Q: The target is a cytotoxin from bacteria, perhaps only one domain of it, and the binder is a nanobody. Both are numbered sequentially along the chain shown.
Target sequence: MASKDRIRRKLRVPEEVVALIRGCHPQLKRKIKAGLRHILTEPESGKSLKDELEGIKSYRISRFRIIYRISSKQIIDVVAVGPRKTIYEETYRIIKKESNP
Starting binder sequence: QVQLQESGGGLVQPGGSLRLSCAASGLTSSDYPLGWFRQAPGKEREFVAMISLEDGATDYADSVKGRFTISRDNGKNTVYLQMDSLKPEDTAVYYCAAVSDDYDQNALQLFIDSWGQGTQVTVSS

The predicted pose of the binder on its target:
């Protein structure tokens, strides 16, 4: 039995999302990074999306959202990060591109 | 408050070998991944290798696969980088880094908690 209480998971972040986070105002950047750590610890804490975005989760940070997938018990993939007002359109565009490269 | 101390750098000829060491203190868990990054003059700091202290899983940059080996000392929080078949392009300051969780190479850019002071490796004829 492992002595650790948490499941070990790997966070994968696309290069464009890394660049976006690095360009954020320091206070927002800190909150986004804390949210990513929380998702690693409790991946089910995000809101499950519906319809064309089924299988994807949204984690709230003020007016921003972290969009992610639980790709396996051990892997979490970030899909997008951005303002609530535009993030779901952006996510749909990303998902459509993945299906139709 | 993780503290990291690199050692083992130096001047070697092409084809030579060096072994870098990173002594870590202040780790709150034995599962903190430790890794090596390097920075050549005028270039961005780049990932070299990483090892999980808990299960020993390793990852390498493509440019060093087959030539560099990362390892650890379970009795102490010490990580090593064995560098063989060194080339002039390996010339850089090598930094040890610690992270709080497991991240891919992109995400490491966001989450490195501490860096060492660096140790210079120079590969020159």
């Amino acid at each position: 039995m492992a002595s650790k209480d948490r499941i070990r998971r790997k966070l994968r972040v696309p290069e464009e999302v890394v660049a976006l986070i690095r360009g954020c105002h320091p206070q927002l950047k800190r909150k986004i990074k804390a949210g990513l750590r929380h998702i690693l610890t409790e991946p089910e804490s995000g809101k499950s999306l519906k319809d064309e975005l089924e299988g994807i989760k949204s984690y709230r940070i003020s007016r921003f959202r972290i969009i992610y997938r639980i790709s396996s018990k051990q892997i979490i993939d970030v899909v997008a990060v951005g303002p609530r007002k535009t993030i779901y359109e952006e996510t749909y565009r990303i998902i459509k591109k993945e299906s139709n490269p | 408050q993780v503290q990291l101390q690199e050692s083992g750098g130096g001047l070697v000829q092409p084809g030579g070998s060096l072994r870098l060491s990173c002594a870590a203190s202040g780790l709150t868990s034995s599962d903190y991944p430790l890794g090596w990054f390097r920075q050549a003059p005028g270039k961005e700091r780049e990932f070299v290798a990483m090892i999980s202290l808990e299960d020993g899983a390793t990852d390498y940059a493509d440019s060093v696969k087959g030539r560099f080996t990362i390892s650890r000392d379970n009795g102490k929080n010490t990580v090593y980088l064995q560098m063989d078949s060194l080339k002039p392009e390996d010339t850089a300051v090598y930094y040890c880094a610690a992270v709080s969780d497991d991240y891919d190479q992109n995400a490491l850019q966001l989450f490195i908690d501490s860096w060492g002071q660096g140790t210079q490796v120079t590969v020159s004829s």
What does the target's site look like?

A: It is strongly basic, with Arg6, Arg8, Arg9, Lys10, Arg12, Arg22, Lys33 and Arg37. Among these charges lie greasy residues, Leu11, Val13, Val18, Ile21, Leu36 and Leu40, and one acid, Glu15. The starting binder reaches it mostly through CDR3. The structures and binding effects discussed here are plausible, but they are computed, not measured.

Q: Start with N106R in CDR3. If it isn't too much trouble, could you let me know whether it is likely to hurt the interaction with the target?

A: Yes, it is predicted to hurt, so the starting design remains the incumbent. Asn106 uses its side chain to hydrogen-bond the target's Val13 backbone and also touches Glu15. With Arg, the model finds no trustworthy pose. Arg's charge should suit Glu15, so its extra length may be the problem.

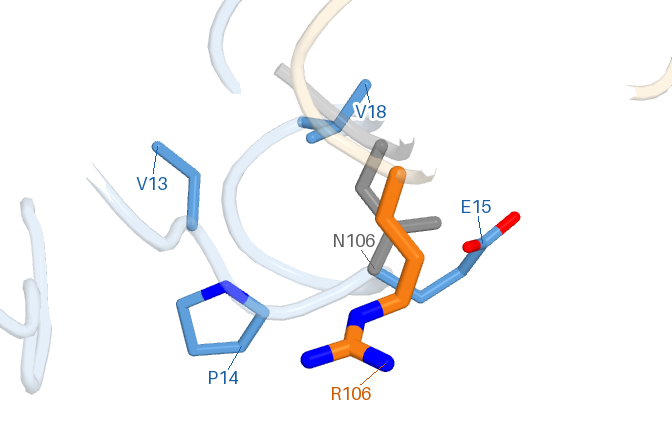
Close-up of N106R, with the old side chain in gray, the new one in orange and the target's Val13, Pro14, Glu15 and Val18 in blue. Dashes in these pictures mark polar contacts in a single prediction; only those that persist from model to model count as bonds in the text.

Q: After A107L, also in CDR3, does the binder bind the target more or less avidly?

A: Less avidly, by prediction, and the mutation is dropped. Ala107 rests against the target's Val13. Leu is greasy too, but the variant's placement is uncertain; perhaps the larger side chain is too big for the space.

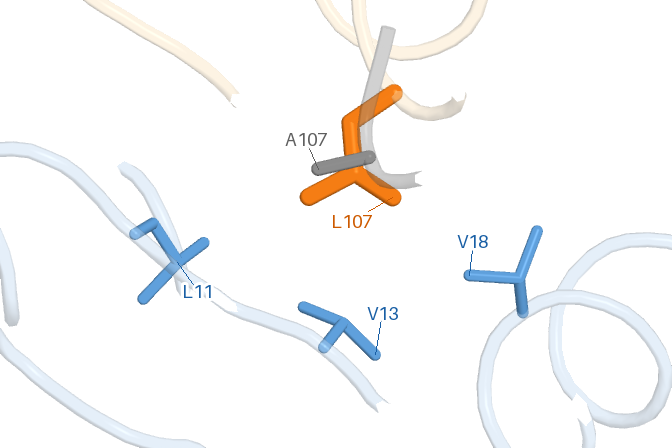
Close-up of A107L beside the target's Leu11, Val13 and Val18.

Q: Does N106S strengthen the binding of the binder to the target?

A: No, binding is predicted to get weaker, and Asn106 stays. It holds the target's Val13 backbone and lies against Glu15. Ser is polar but shorter, so it may not reach as Asn does. The variant's pose can't be relied on, so its own contacts are unknown.

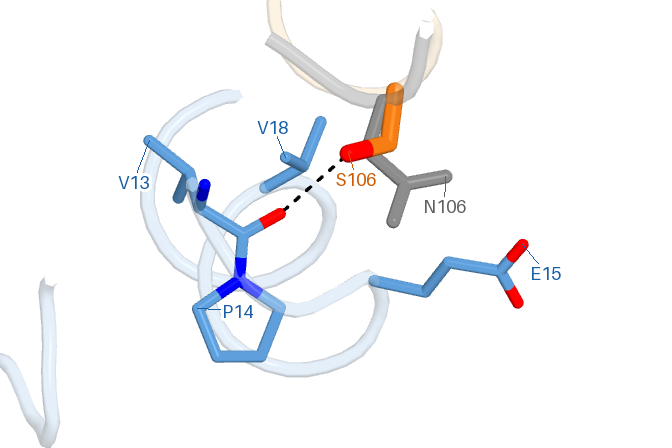
Close-up of N106S beside the target's Val13, Pro14, Glu15 and Val18.

Q: Could you be kind and say whether after L110N, in CDR3, the binder attaches to the target better than before?

A: No, it is expected to attach less well, so the incumbent is unchanged. Leu110 sits on the target's Val18 and Ile21, while its backbone hydrogen-bonds Lys33. Polar Asn is probably a poor partner for those two greasy residues, and the modelled pose is unreliable.

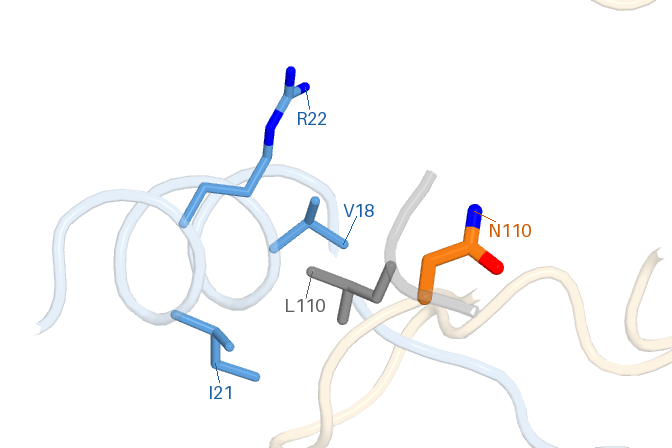
Close-up of L110N, the variant laid onto the earlier design's pose, with the target's Val18, Ile21 and Arg22.

Q: The next variant combines D55Q and D59K in CDR2 with A107L and F111P in CDR3. I'm sorry to bother you, but could you say whether this is a favourable change for binding the target?

A: No, the prediction is unfavourable, and none of the four is kept. Asp55 and Asp59 have no steady target contact. Ala107 touches the target's Val13, and Phe111 covers Leu11, Lys33, Leu36 and Arg37. A107L already does worse alone, but the share of the other three can't be separated. No dependable pose emerges.

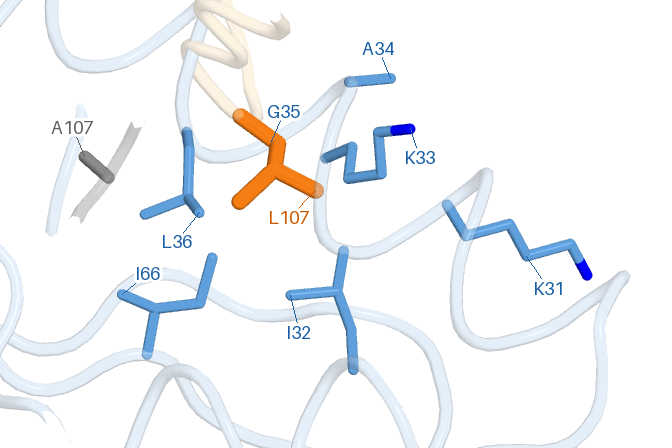
Close-up of A107L in the four-mutation variant, laid onto the earlier design's pose, near the target's Lys31 to Leu36 and Ile66.

Q: If it isn't too much trouble, could you let me know whether Q109E, in CDR3, is likely to hurt the interaction with the target?

A: Yes, it is predicted to hurt, and Gln109 stays. Gln109 touches the target's Val18 and hydrogen-bonds Arg22. An acid should suit Arg22, so charge doesn't explain the loss, and the variant's uncertain pose offers no other answer.

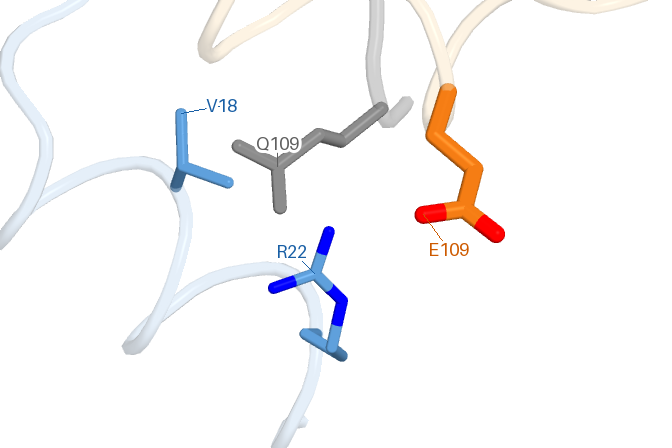
Close-up of Q109E beside the target's Val18 and Arg22.

Q: After Y103S, in CDR3, does the binder bind the target more or less avidly?

A: Less avidly, the model suggests, so Tyr103 stays. Its side chain lies over the target's Leu11 and Leu40. Ser has no ring to cover them, which likely costs greasy contact. The variant's pose is not trustworthy.

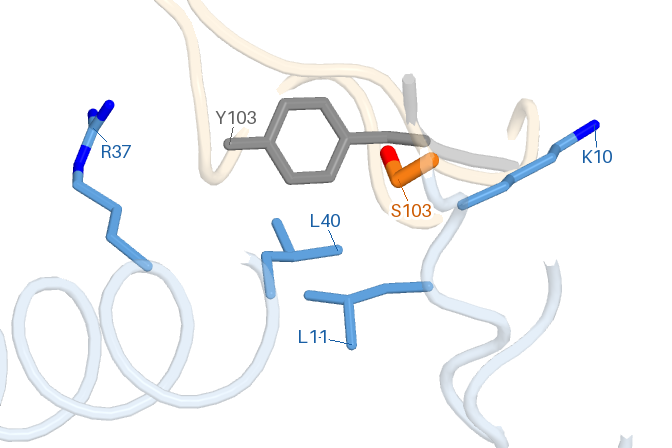
Close-up of Y103S beside the target's Lys10, Leu11, Arg37 and Leu40.

Q: Does D104S, in CDR3, strengthen the binding of the binder to the target?

A: Yes, by a large predicted margin, and D104S is carried forward in a new incumbent. Ser104 keeps all of Asp104's contacts: a backbone pairing with the target's Leu11, contact with Arg12, and a side-chain hydrogen bond to the Val13 backbone. Elsewhere, Asn106 gains a hydrogen bond to Glu15, while Gln109 loses Val18 and Arg22. These mixed changes don't explain so large a gain.

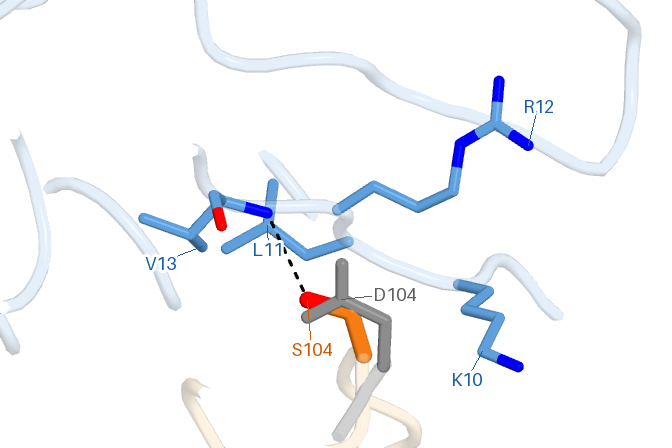
Close-up of D104S beside the target's Lys10, Leu11, Arg12 and Val13.

Q: Could you be kind and say whether after F111Y, in CDR3, the binder attaches to the target better than before?

A: No, it is predicted to attach far less well, and Phe111 stays. Phe111 sits on the target's Lys33 and Leu36, and its backbone hydrogen-bonds Arg37. Tyr keeps the ring but adds a hydroxyl, which may be unwelcome here. Its pose remains unresolved.

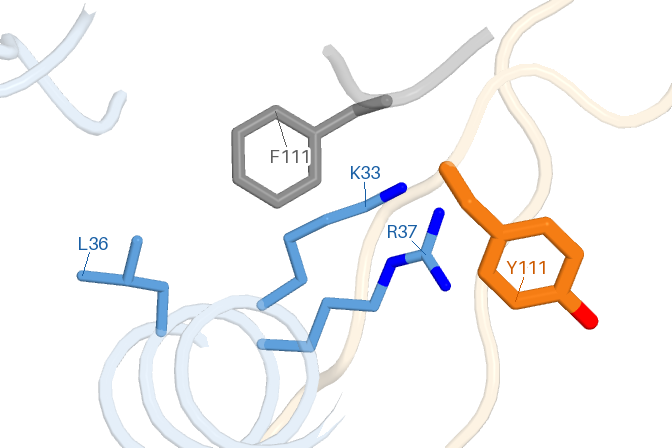
Close-up of F111Y, the variant laid onto the earlier design's pose, with the target's Lys33, Leu36 and Arg37.

Q: Now four CDR3 mutations together: S100Y, D102E, S104T and N106S. I'm sorry to bother you, but could you say whether this is a favourable change for binding the target?

A: No, it is predicted to be strongly unfavourable, and all four are dropped. Ser100 makes only marginal contact with the target's Arg37. Asp102 touches Lys10 and pairs with Leu11 through the backbone; Ser104 and Asn106 both hold the Val13 backbone. N106S also does worse alone in the starting design, but blame can't be divided here, and the pose is unclear.

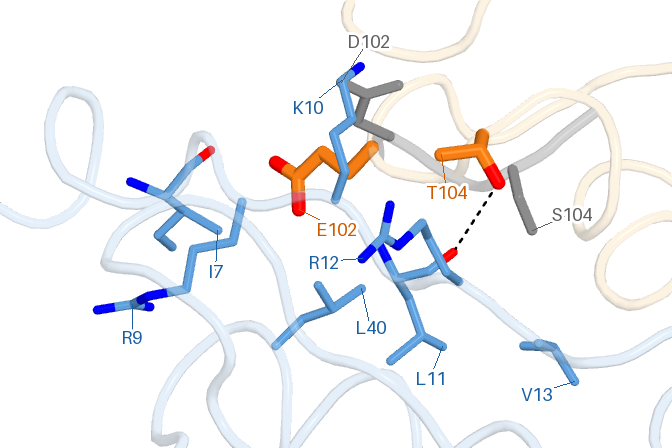
Close-up of S104T and D102E near the target's Ile7, Arg9 to Val13 and Leu40.

Q: Next come L53R and A57S in CDR2 with L108V and Q109E in CDR3. If it isn't too much trouble, could you let me know whether they are likely to hurt the interaction with the target?

A: No, together they are predicted to help, and all four join the incumbent. None of the original residues has a steady target contact in this incumbent. Glu109 now forms a salt bridge with the target's Arg22, a plausible contributor. Arg53 touches Arg8 despite their like charges, while Ser57 and Val108 remain without steady contacts. The gain belongs to the group.

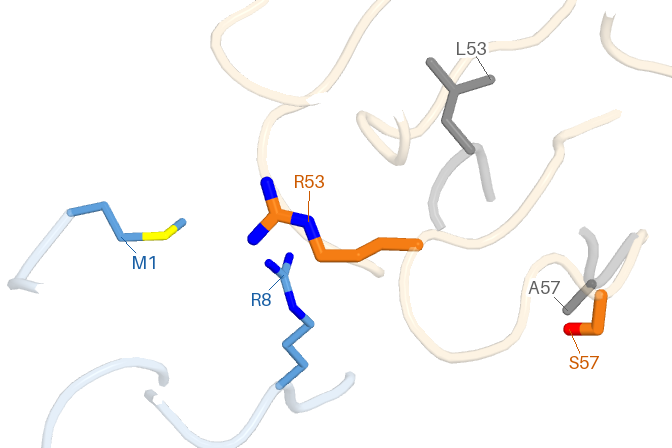
Close-up of L53R and A57S, the old binder laid onto the new pose, with the target's Met1 and Arg8.

Q: After N106Y, does the binder bind the target more or less avidly?

A: Far less avidly, by prediction, so Asn106 stays. It again holds the target's Val13 backbone and touches Glu15. Tyr is much bulkier and may not fit where Asn does; no credible pose shows where it would go.

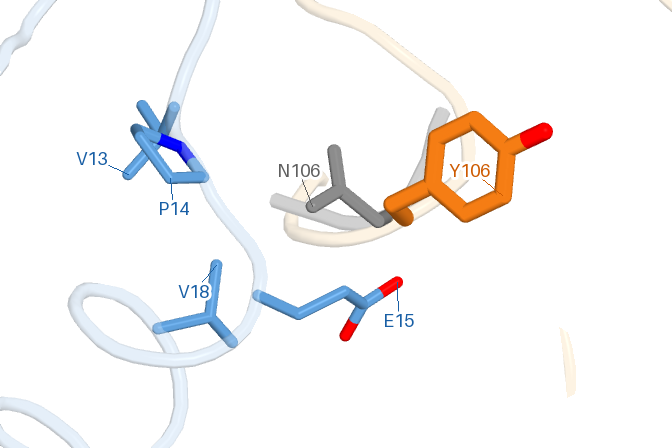
Close-up of N106Y, the variant laid onto the earlier design's pose, with the target's Val13, Pro14, Glu15 and Val18.

Q: Does Y103F strengthen the binding of the binder to the target?

A: No, binding is predicted to get much weaker, and Tyr103 is retained. Phe103 still covers the target's Leu11 and Leu40. Around it, Asp31 loses its salt bridge with Arg8 while Glu54 gains one, Asp101 leaves Leu40, and Asp102 swaps Lys10 for Leu40. Only a hydroxyl is removed, and the contacts don't explain so large a drop.

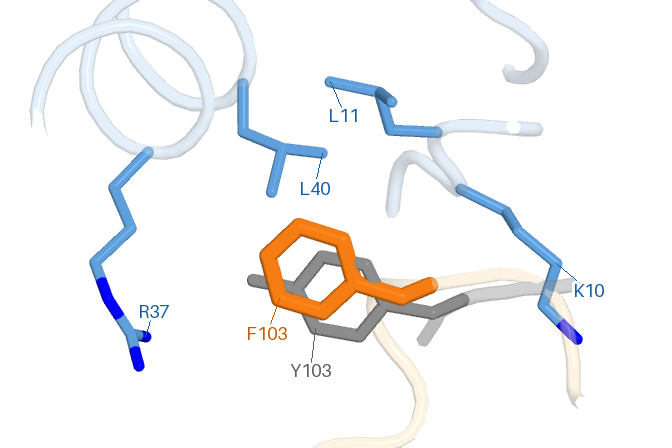
Close-up of Y103F beside the target's Lys10, Leu11, Arg37 and Leu40.

Q: Could you be kind and say whether after P33Y, in CDR1, the binder attaches to the target better than before?

A: Yes, it is predicted to attach better, and P33Y is carried forward. Neither Pro33 nor Tyr33 has a steady target contact, so any benefit is probably indirect. Nearby, Tyr32 now touches and hydrogen-bonds the target's Arg8, and Glu54 replaces Asp31 as its salt-bridge partner.

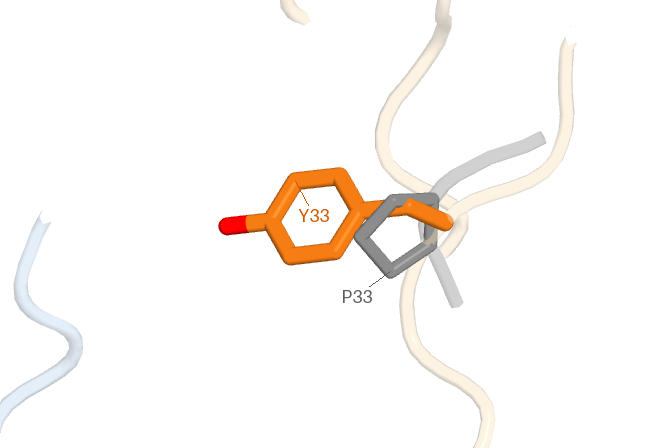
Close-up of P33Y, with no target residue close enough to be drawn.

Q: I'm sorry to bother you, but could you say whether F111V is a favourable change for binding the target?

A: No, it is predicted to be strongly unfavourable, and Phe111 stays. Phe111 covers the target's Lys33 and Leu36 and hydrogen-bonds Arg37 through its backbone. Val111 instead touches Arg8, in a different overall pose. Val is smaller and lacks the ring, so it may not hold the original arrangement.

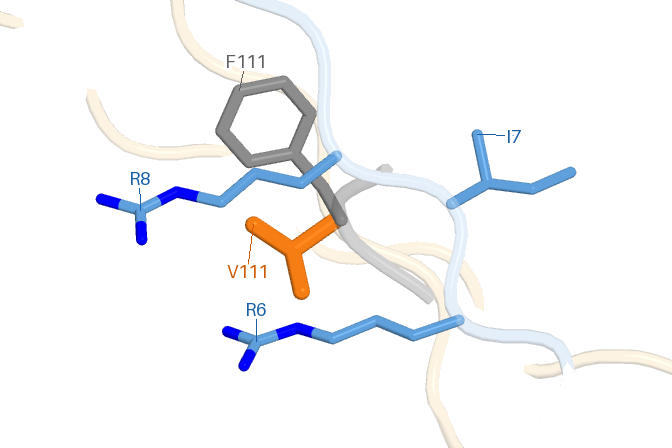
Close-up of F111V, the old binder laid onto the new pose, with the target's Arg6, Ile7 and Arg8.

Q: One more combination: E54Q in CDR2 with D102Y, Y103E and L110A in CDR3. Is it likely to hurt the interaction with the target?

A: Yes, badly, according to the prediction, and none is kept. Glu54 has a salt bridge with the target's Arg8, Asp102 touches Lys10, Tyr103 covers Leu11 and Leu40, and Leu110 sits on Val18, Ile21 and Arg22. The set gives up both charge and greasy contact, though no single mutation can be blamed. The pose is not dependable.

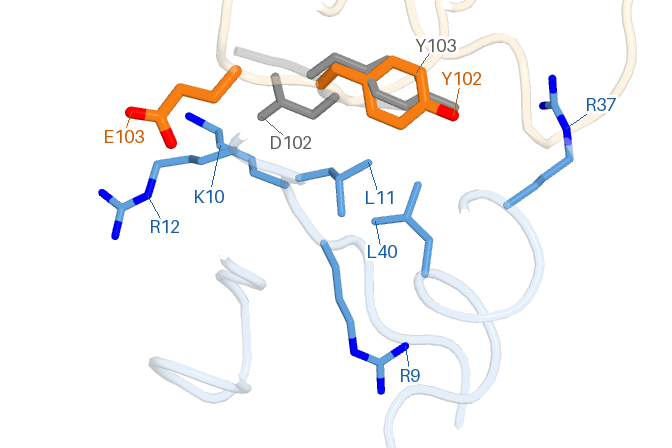
Close-up of Y103E and D102Y near the target's Arg9 to Arg12, Arg37 and Leu40.

Q: Which design is best overall, then?

A: The incumbent carrying P33Y, L53R, A57S, D104S, L108V and Q109E. It is predicted to bind far better than the start, with a confidently modelled interface.
Final binder sequence: QVQLQESGGGLVQPGGSLRLSCAASGLTSSDYYLGWFRQAPGKEREFVAMISREDGSTDYADSVKGRFTISRDNGKNTVYLQMDSLKPEDTAVYYCAAVSDDYSQNAVELFIDSWGQGTQVTVSS

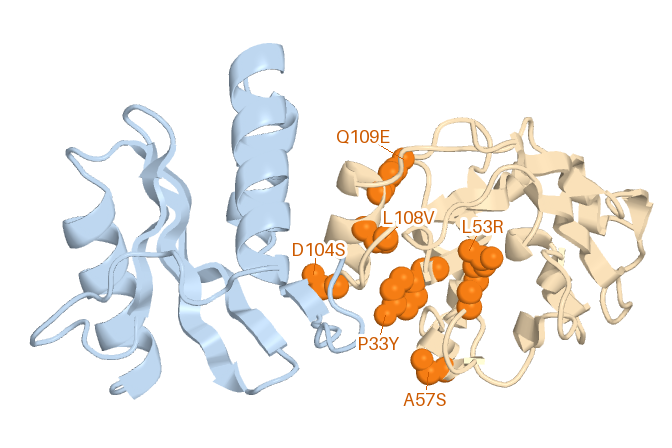
The whole final complex, target pale blue and binder pale orange, with the side chains that differ from the start as orange spheres.

Q: What does this target want from a binder?

A: The predictions favor a CDR3 that combines greasy contact with precise polar contact. Keep Phe111 against the target's Lys33 and Leu36: Tyr and Val both do far worse. Keep Leu110 on Val18 and Ile21, since polar Asn does worse; Ala is tried only in a losing group. Tyr103 suits Leu11 and Leu40, and neither Ser nor Phe replaces it.

Position 106 wants Asn, beside Val13 and Glu15: Arg, Ser and Tyr all lose. Position 107 favors small Ala over Leu. At 104, Ser is much preferred to Asp, while Thr is tested only in a group.

Acids can answer the target's basic residues, as Glu54 does with Arg8 and Asp113 with Arg37, but neither is tested alone. More acid isn't always better, as D104S shows. Glu109 remains unsettled: it loses alone in the starting design, then belongs to a winning group, and its salt bridge is absent from the final interface. Tyr33 helps without steady contact, so residues behind the interface deserve attention too.